# Fitting an antibody to a charged patch of RecO

How do you grip a surface where long, flexible, positively charged side chains lie among greasy ones? A binder has to cover the hydrophobic groups while offering partners to any polar atoms it takes out of water. That is the problem posed by a patch of strands and loops on our target, a DNA replication/recombination mediator RecO N-terminal domain-containing protein from Actinomycetota.

Target sequence: MPPYSARALVLRKTKLGETDLILTLLAEDGRQLRAVARGARKPGSRFGARLEPGAVGDLLLHTGRTLDHVT

Starting antibody Fv: VH: QVQLQQSGAELVRPGTSVKMSCKAAGYIFYKERMGWIKQRPGHGLEWIGDIILTSGKTNYNEKFKVKATLTADTSSVTAYMQLSSLTSEDSAIYYCTRLAIDEDGYWGQGTLVTVSA VL: DIVMTQSPSSLAMSVGQKVTLSCKSSQSLLYKYTKLHYLAWYQQKPGQSPKMLVYFASNRKSGVPDRFIGSGSGTDFTLTISSVQAEDLADYFCQQDVSSPTTFGAGTKLELK

In silico complex, binder last:
């Protein structure tokens, strides 16, 4: 599956395990997306504060079975 | 709070058809799938199929592909399942579920179908 | 299709005892792109619809008491109830959704002595 880009507002984050997040996102086209961000809660995460609710940013995503995932 | 509201119980005769509904309250997610599950005593839980509410795309369990027809009305956020050529084997509780194996997965209250001569 | 095998089929317990329910799959439930195990646990009380307790093998759904503990990986999964309460009388099912068709275990019936 090819990756896709979305400019999205982070609506909600949910902790998953020790280091990961599930994000609920609002894309520019008005659709809600859900995606896993692996390692988002690790010290020194490449995401920094970009995944806080209220943040807007460009995300590179892969389509998943029931959740997409951030690359 | 997200809820799935299913239509009421049905008492029907063999050889007829029945159509049941499942209305979702809440947000429509991209690629949200609404699944249908059959439950009978002694047969456990069986997945019938699912439908993507926004596109109408369906995926069926081969076992049920002739028996069940899934449709959706995006504007009312309602999924439908029609069962055809009813027999006593179709007597069961039928659940709709937001087929998401994550925090947002939910099941409706079930629709009892009784097929009786 | 992935076969889900639950054991025991039924179990009688006293309030306060620790219970461990087994669910084994015929294939790995690991989805390589997310690195998550697509395994859920459900509780079904008499006359009610199933309610999710645990998702992605080990994550409790909001509102589920912390006595419910999901664990496992690969093909072997457990649901532990650390101190059984009277309201835990129910059937418990596991479900895989790593591949279509999604499939369920036959369930474990938890009864009180």
């Amino acid at each position: 599956m090819p990756p896709y880009s979305a400019r999205a507002l982070v609506l909600r984050k949910t902790k998953l395990g020790e280091t990961d997040l599930i994000l609920t996102l609002l894309a520019e086209d008005g659709r809600q997306l859900r995606a896993v961000a692996r390692g988002a809660r690790k010290p020194g995460s490449r995401f920094g504060a970009r995944l806080e609710p209220g943040a807007v940013g460009d995300l590179l995503l892969h389509t998943g079975r029931t959740l997409d995932h951030v690359t | 709070q997200v809820q799935l509201q299913q239509s009421g119980a049905e008492l029907v005769r063999p050889g007829t058809s029945v159509k049941m509904s499942c209305k979702a309250a809440g947000y429509i997610f991209y690629k949200e799938r609404m699944g249908w599950i059959k439950q009978r005593p002694g047969h456990g839980l069986e997945w019938i199929g699912d439908i993507i509410l926004t596109s109408g795309k369906t995926n069926y369990n081969e076992k049920f592909k002739v028996k069940a027809t899934l449709t959706a009305d995006t504007s009312s956020v309602t999924a439908y399942m029609q069962l055809s050529s009813l027999t006593s084997e179709d007597s069961a509780i039928y659940y709709c579920t937001r087929l998401a194996i994550d925090e947002d997965g939910y099941w409706g209250q079930g629709t009892l179908v009784t097929v009786s001569a | 299709d992935i076969v889900m095998t639950q054991s025991p089929s039924s179990l009688a317990m006293s309030v306060g005892q620790k219970v461990t329910l087994s669910c084994k799959s015929s294939q790995s439930l690991l989805y390589k792109y997310t690195k998550l195990h697509y395994l859920a646990w459900y509780q079904q009380k008499p006359g009610q619809s199933p309610k999710m307790l645990v998702y992605f093998a080990s994550n409790r759904k909001s509102g589920v008491p912390d006595r419910f503990i999901g664990s496992g990986s690969g093909t072997d999964f457990t649901l532990t109830i650390s101190s059984v309460q009277a309201e835990d009388l129910a059937d418990y099912f596991c479900q895989q959704d790593v591949s279509s068709p999604t499939t369920f275990g036959a369930g474990t019936k938890l009864e009180l002595k």

Every structure and binding effect here is a computer prediction, not a measurement. Numbering is sequential along each chain. Binder residues are labelled heavy or light, and all others belong to the target. Each variant is made from, and compared with, the best design so far: the incumbent.

## Variant 1

Q: The starting design has no reliable docking arrangement to read contacts from. What do heavy R33L in CDR-H1 and light S100R in CDR-L3 do?

A: The variant ranks worse and is dropped. Its placement is also uncertain, so contacts cannot say why.

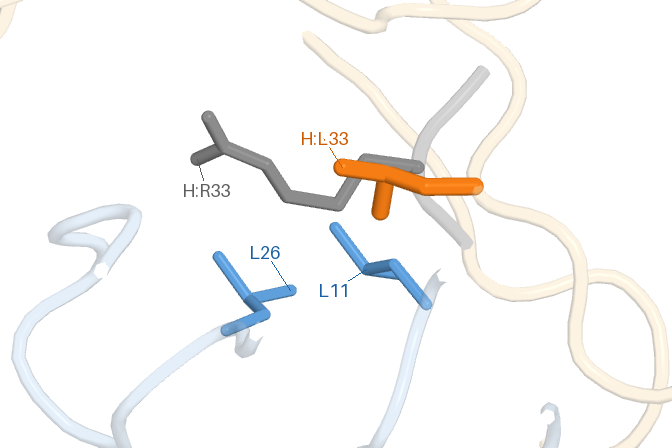
Heavy R33L near target Leu11 and Leu26, with the old binder overlaid on the new pose (old side chain gray, new orange, target blue). Only one of the repeated predictions is pictured each time, with dashes for its possible hydrogen bonds; the description keeps to bonds found in a majority of the models.

## Variant 2

Q: What about light Y31E and Y33I, which replace CDR-L1 tyrosines whose partners are unknown?

A: Predicted affinity increases, making this the incumbent. A defined pose appears, with light Glu31 against Arg65 and light Ile33 against Met1, His62 and Gly64. An acid plausibly suits the arginine, and a compact hydrophobe the neighbouring surface, but their contributions cannot be separated.

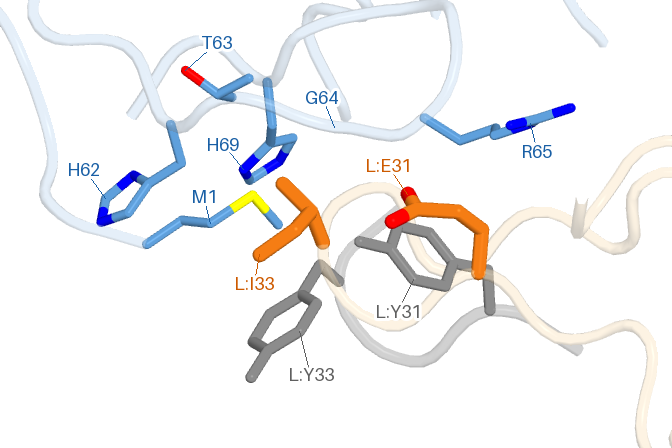
Light Y33I and Y31E with target Met1, His62, Thr63, Gly64, Arg65 and His69.

## Variant 3

Q: Heavy Tyr30 in CDR-H1 grazes Gln32, while light Ile33 rests on Met1, His62 and Gly64. How do heavy Y30F and light I33L fare?

A: They underperform in silico and are discarded. Heavy Phe30 meets Gly30. Light Leu33 touches His62 and His69, hydrogen bonding to the latter through its backbone. Light Glu31 leaves Arg65 and light Thr34 leaves Leu67, suggesting a costly shift of CDR-L1.

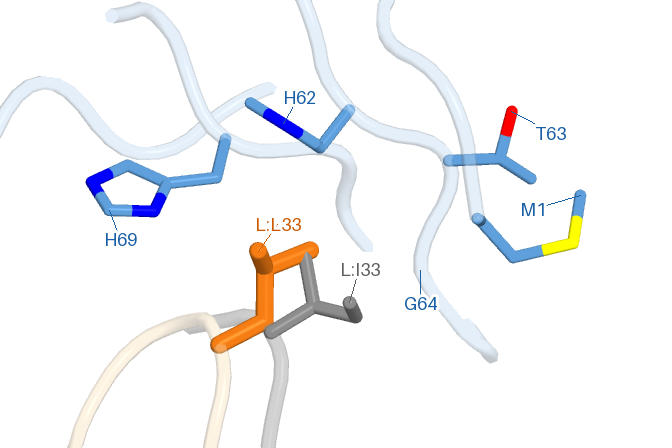
Light I33L with target Met1, His62, Thr63, Gly64 and His69.

## Variant 4

Q: Light Tyr55, a framework residue, brushes Lys15 and Leu16, and light Phe56 in CDR-L2 leans on Leu67. What follows from light Y55H and F56S?

A: Predicted affinity decreases, so the incumbent stays. Both replacements merely skim Leu16. CDR-H3 gains packing on Ile22 and Leu67, but CDR-L1 loses contacts with Arg65 and Thr66, apparently a poor trade.

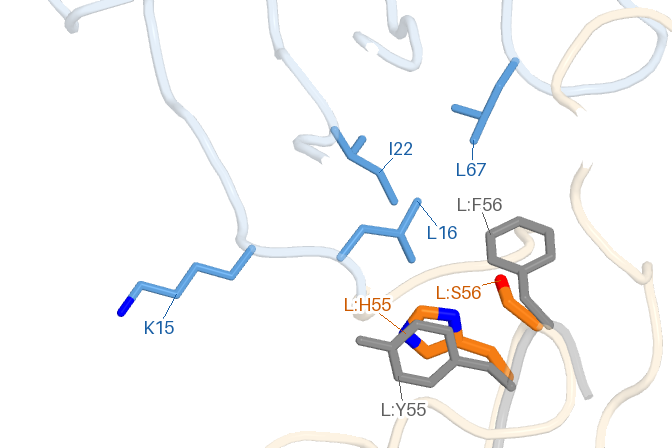
Light F56S and Y55H with target Lys15, Leu16, Ile22 and Leu67.

## Variant 5

Q: Light Thr34 in CDR-L1 sits against Val36 and Leu67, its backbone hydrogen bonding to Arg38. Light Ser100 just reaches Arg65. What happens with light T34Y and S100F?

A: This pair ranks far worse and is rejected. No dependable pose remains. The rings may be too bulky, though either could be responsible.

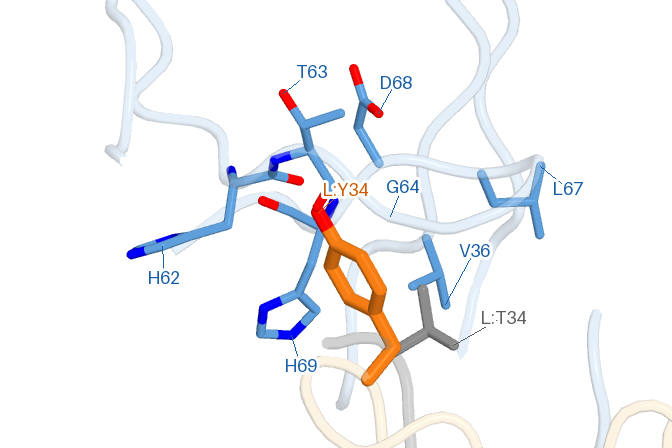
Light T34Y, overlaid on the earlier pose, with target residues including Val36, His62 and Leu67.

## Variant 6

Q: Light Ser100 makes only glancing contact with Arg65. Does light S100T alone matter?

A: It outperforms the incumbent in silico and is kept. Light Thr100 hydrogen bonds to Arg65, as does the backbone of light Val98. The added methyl group may help orient the hydroxyl.

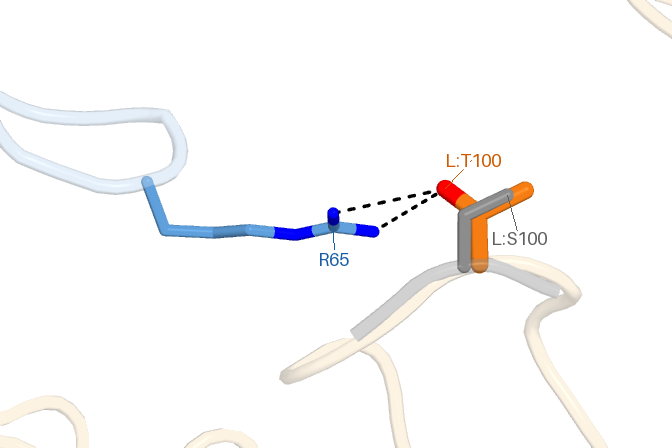
Light S100T with target Arg65.

## Variant 7

Q: Heavy Tyr27 in CDR-H1 has no consistent target partner. What does heavy Y27D change?

A: The ranking is about level, and tyrosine stays. The aspartate finds no lasting contact either, which probably explains the indifference.

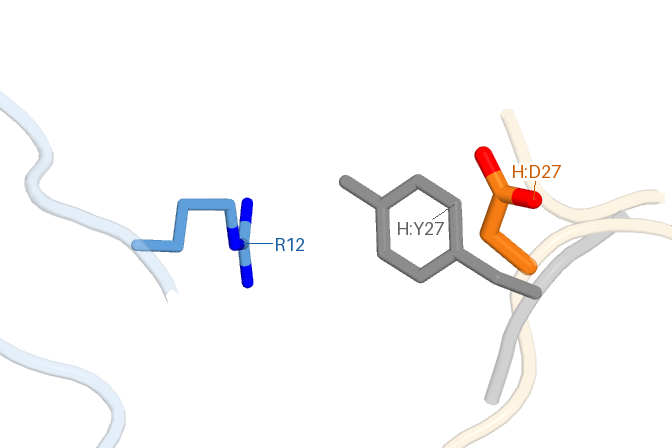
Heavy Y27D with target Arg12.

## Variant 8

Q: Light Ile33 now covers His62, Thr63 and Gly64, while light Thr34 engages Val36, Leu67 and Arg38. How do light I33T and T34E compare?

A: Predicted affinity decreases sharply, and neither is retained. Light Thr33 disengages. Light Glu34 keeps the Arg38 bond and hydrogen bonds to the backbone of Arg65 and Thr66, but packs against Arg65 and His69 instead. Hydrogen bonds from light Asn59 and Thr100 also vanish. The new polar contacts seemingly cannot repay these losses.

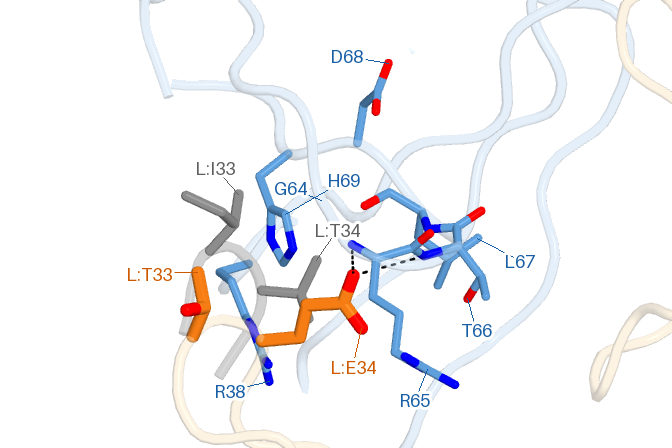
Light T34E and I33T with target Arg38 and Gly64 through His69.

## Variant 9

Q: Light Tyr38 in CDR-L1 lies against Arg65 and Thr66, hydrogen bonding to Thr66 and the backbone of Thr66 and Leu67. Heavy Tyr27 remains unengaged. What comes of heavy Y27K with light Y38M?

A: The variant underperforms heavily in silico and is dropped. Its docking becomes uncertain. Losing light Tyr38's ring and hydroxyl is the likelier cause, although lysine could also be unwelcome near this basic surface.

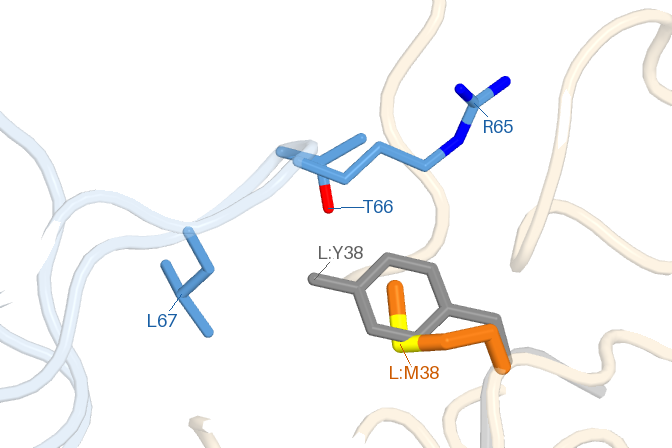
Light Y38M with target Arg65, Thr66 and Leu67.

## Variant 10

Q: Light Tyr38 holds the Arg65 to Leu67 stretch, and light Thr100 hydrogen bonds to Arg65. Where do light Y38D and T100A lead?

A: To a worse rank, leaving the incumbent in place. Light Asp38 only grazes Thr66, and light Ala100 hardly reaches Arg65, which light Glu31 and Val98 also release. Shorter side chains probably leave this target loop poorly supported.

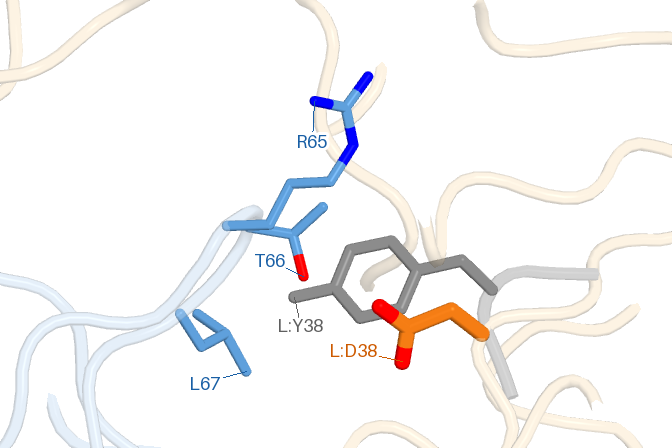
Light Y38D with target Arg65, Thr66 and Leu67.

## Variant 11

Q: Heavy Phe29 in CDR-H1 contacts Arg12, Thr24 and Gln32, and light Phe56 contacts Leu67. What is the effect of heavy F29I and light F56L?

A: Predicted affinity decreases, so both rings stay. Heavy Ile29 retains only Gln32. Light Leu56 still meets Leu67, but light Tyr38 loosens its hold on Thr66. The aromatics may fill these spaces better.

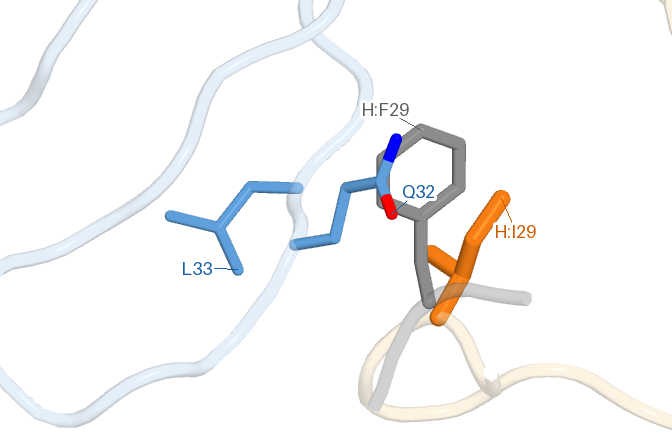
Heavy F29I with target Gln32 and Leu33, the old binder overlaid on the new pose.

## Variant 12

Q: Light Thr34 engages Val36, Leu67 and Arg38. Light Asn59 in CDR-L2 touches Leu16 and hydrogen bonds to Gly17's backbone. What about light T34W and N59L?

A: The combination ranks far worse and is set aside. It has no trustworthy pose. Crowding by tryptophan is plausible, and leucine also cannot supply asparagine's hydrogen bond.

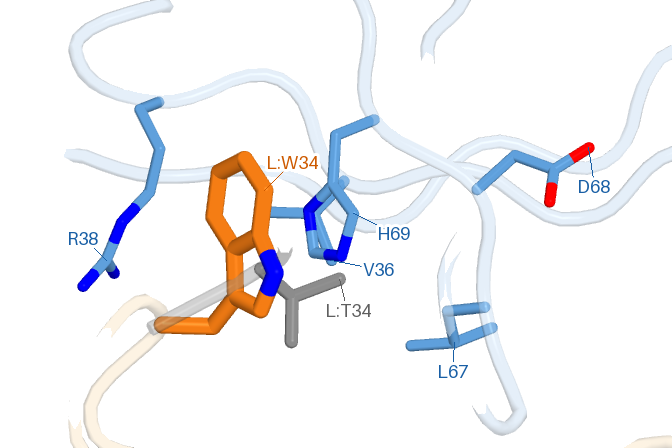
Light T34W with target Val36, Arg38, Leu67, Asp68 and His69.

## Variant 13

Q: Heavy Tyr30 now rests on Arg31 and Gln32, with a backbone hydrogen bond to Gln32. Heavy Leu99 in CDR-H3 lacks a regular target contact. How do heavy Y30H and L99S do?

A: Together they rank better and are carried forward. Heavy His30 keeps the Gln32 interactions, and heavy Ser99 stays unengaged. The contacts do not explain the gain.

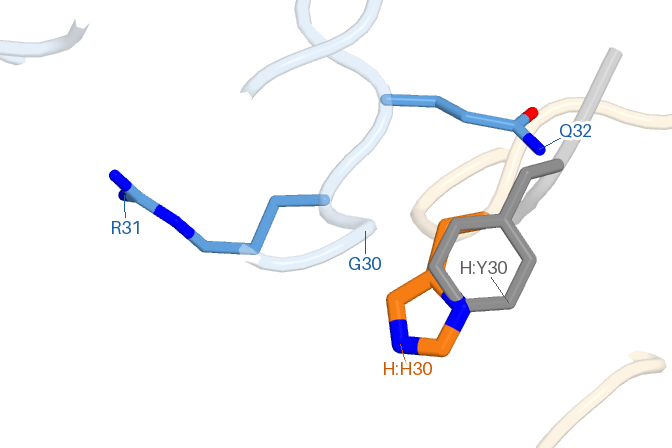
Heavy Y30H with target Gly30, Arg31 and Gln32.

## Variant 14

Q: Neither heavy Asp50 in CDR-H2 nor heavy Ile101 in CDR-H3 steadily touches the target. What do heavy D50E and I101L bring?

A: Predicted affinity increases, and both mutations join the incumbent. Neither new residue engages the target, so the effect is presumably indirect. Heavy Phe29 gains packing on Arg34, although light Thr100 loses its Arg65 bond and heavy Arg33 approaches that same positive charge.

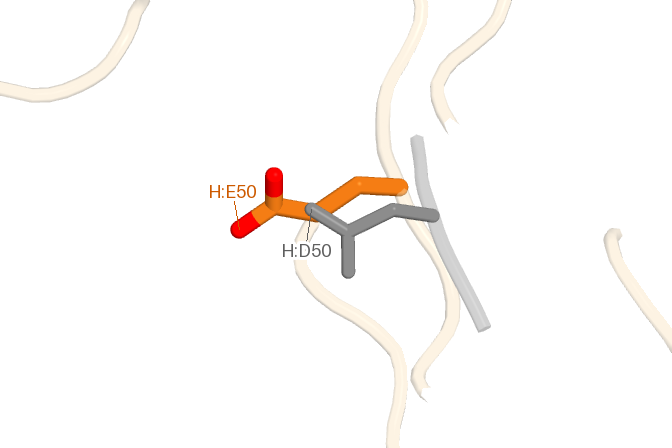
Heavy D50E, with no target residue near enough to draw.

## Variant 15

Q: Heavy Glu103 in CDR-H3 skims Thr14, and light Phe56 sits on Leu67. What results from heavy E103D and light F56Y?

A: The variant ranks far worse and is not kept. Heavy Asp103 has no stable partner. Light Tyr56 still touches Leu67, but light Tyr38 loses its bonds to the backbone of Thr66 and Leu67. That loss may outweigh new backbone bonds from heavy His30 and light Ile33.

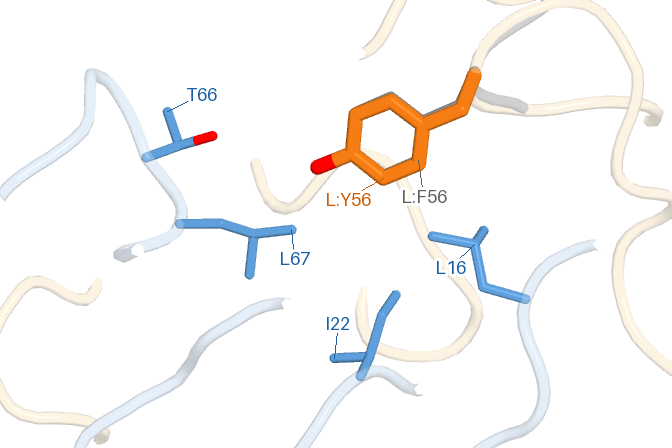
Light F56Y with target Leu16, Ile22, Thr66 and Leu67.

## The final design

Variant 14 is the best overall, ranking far better than the start, with a confidently predicted interface. It carries heavy Y30H, D50E, L99S and I101L, plus light Y31E, Y33I and S100T.

Final sequence: VH: QVQLQQSGAELVRPGTSVKMSCKAAGYIFHKERMGWIKQRPGHGLEWIGEIILTSGKTNYNEKFKVKATLTADTSSVTAYMQLSSLTSEDSAIYYCTRSALDEDGYWGQGTLVTVSA VL: DIVMTQSPSSLAMSVGQKVTLSCKSSQSLLEKITKLHYLAWYQQKPGQSPKMLVYFASNRKSGVPDRFIGSGSGTDFTLTISSVQAEDLADYFCQQDVSTPTTFGAGTKLELK

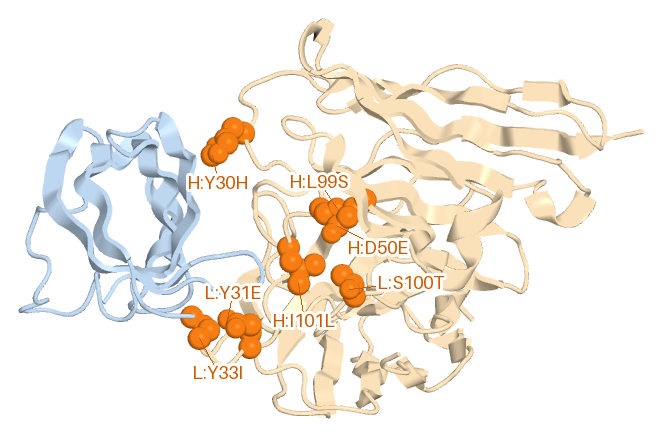
The final complex, target pale blue and binder pale orange, with side chains that differ from the start as orange spheres.

## What this target wants

The predictions favor a close fit around target His62 through Leu67. That means tyrosine at light 38 for packing and hydrogen bonds, isoleucine at light 33, compact threonine at light 34 and phenylalanine at light 56. Arg65 is met by acidic light Glu31, a salt bridge from light Asp97 and the backbone of light Val98. Threonine at light 100 is the only gain isolated to one mutation, though its hydrogen bond does not persist. The other preferences are inferred from paired mutations or modelled contacts.

Elsewhere, the favored design lays aromatic heavy Phe29 and His30 along Arg31 through Arg34, with heavy Tyr27 bonding to Gln32. Heavy Asp102 and Asp104 form salt bridges to Arg34, and heavy Asp104 also to Arg12. Light Leu36 and Asn59 cover Leu16.

The predictions argue against bulk or charge at light 34, removing the rings at heavy 29, light 38 or light 56, and even conservative swaps that pull light Tyr38 from the target backbone.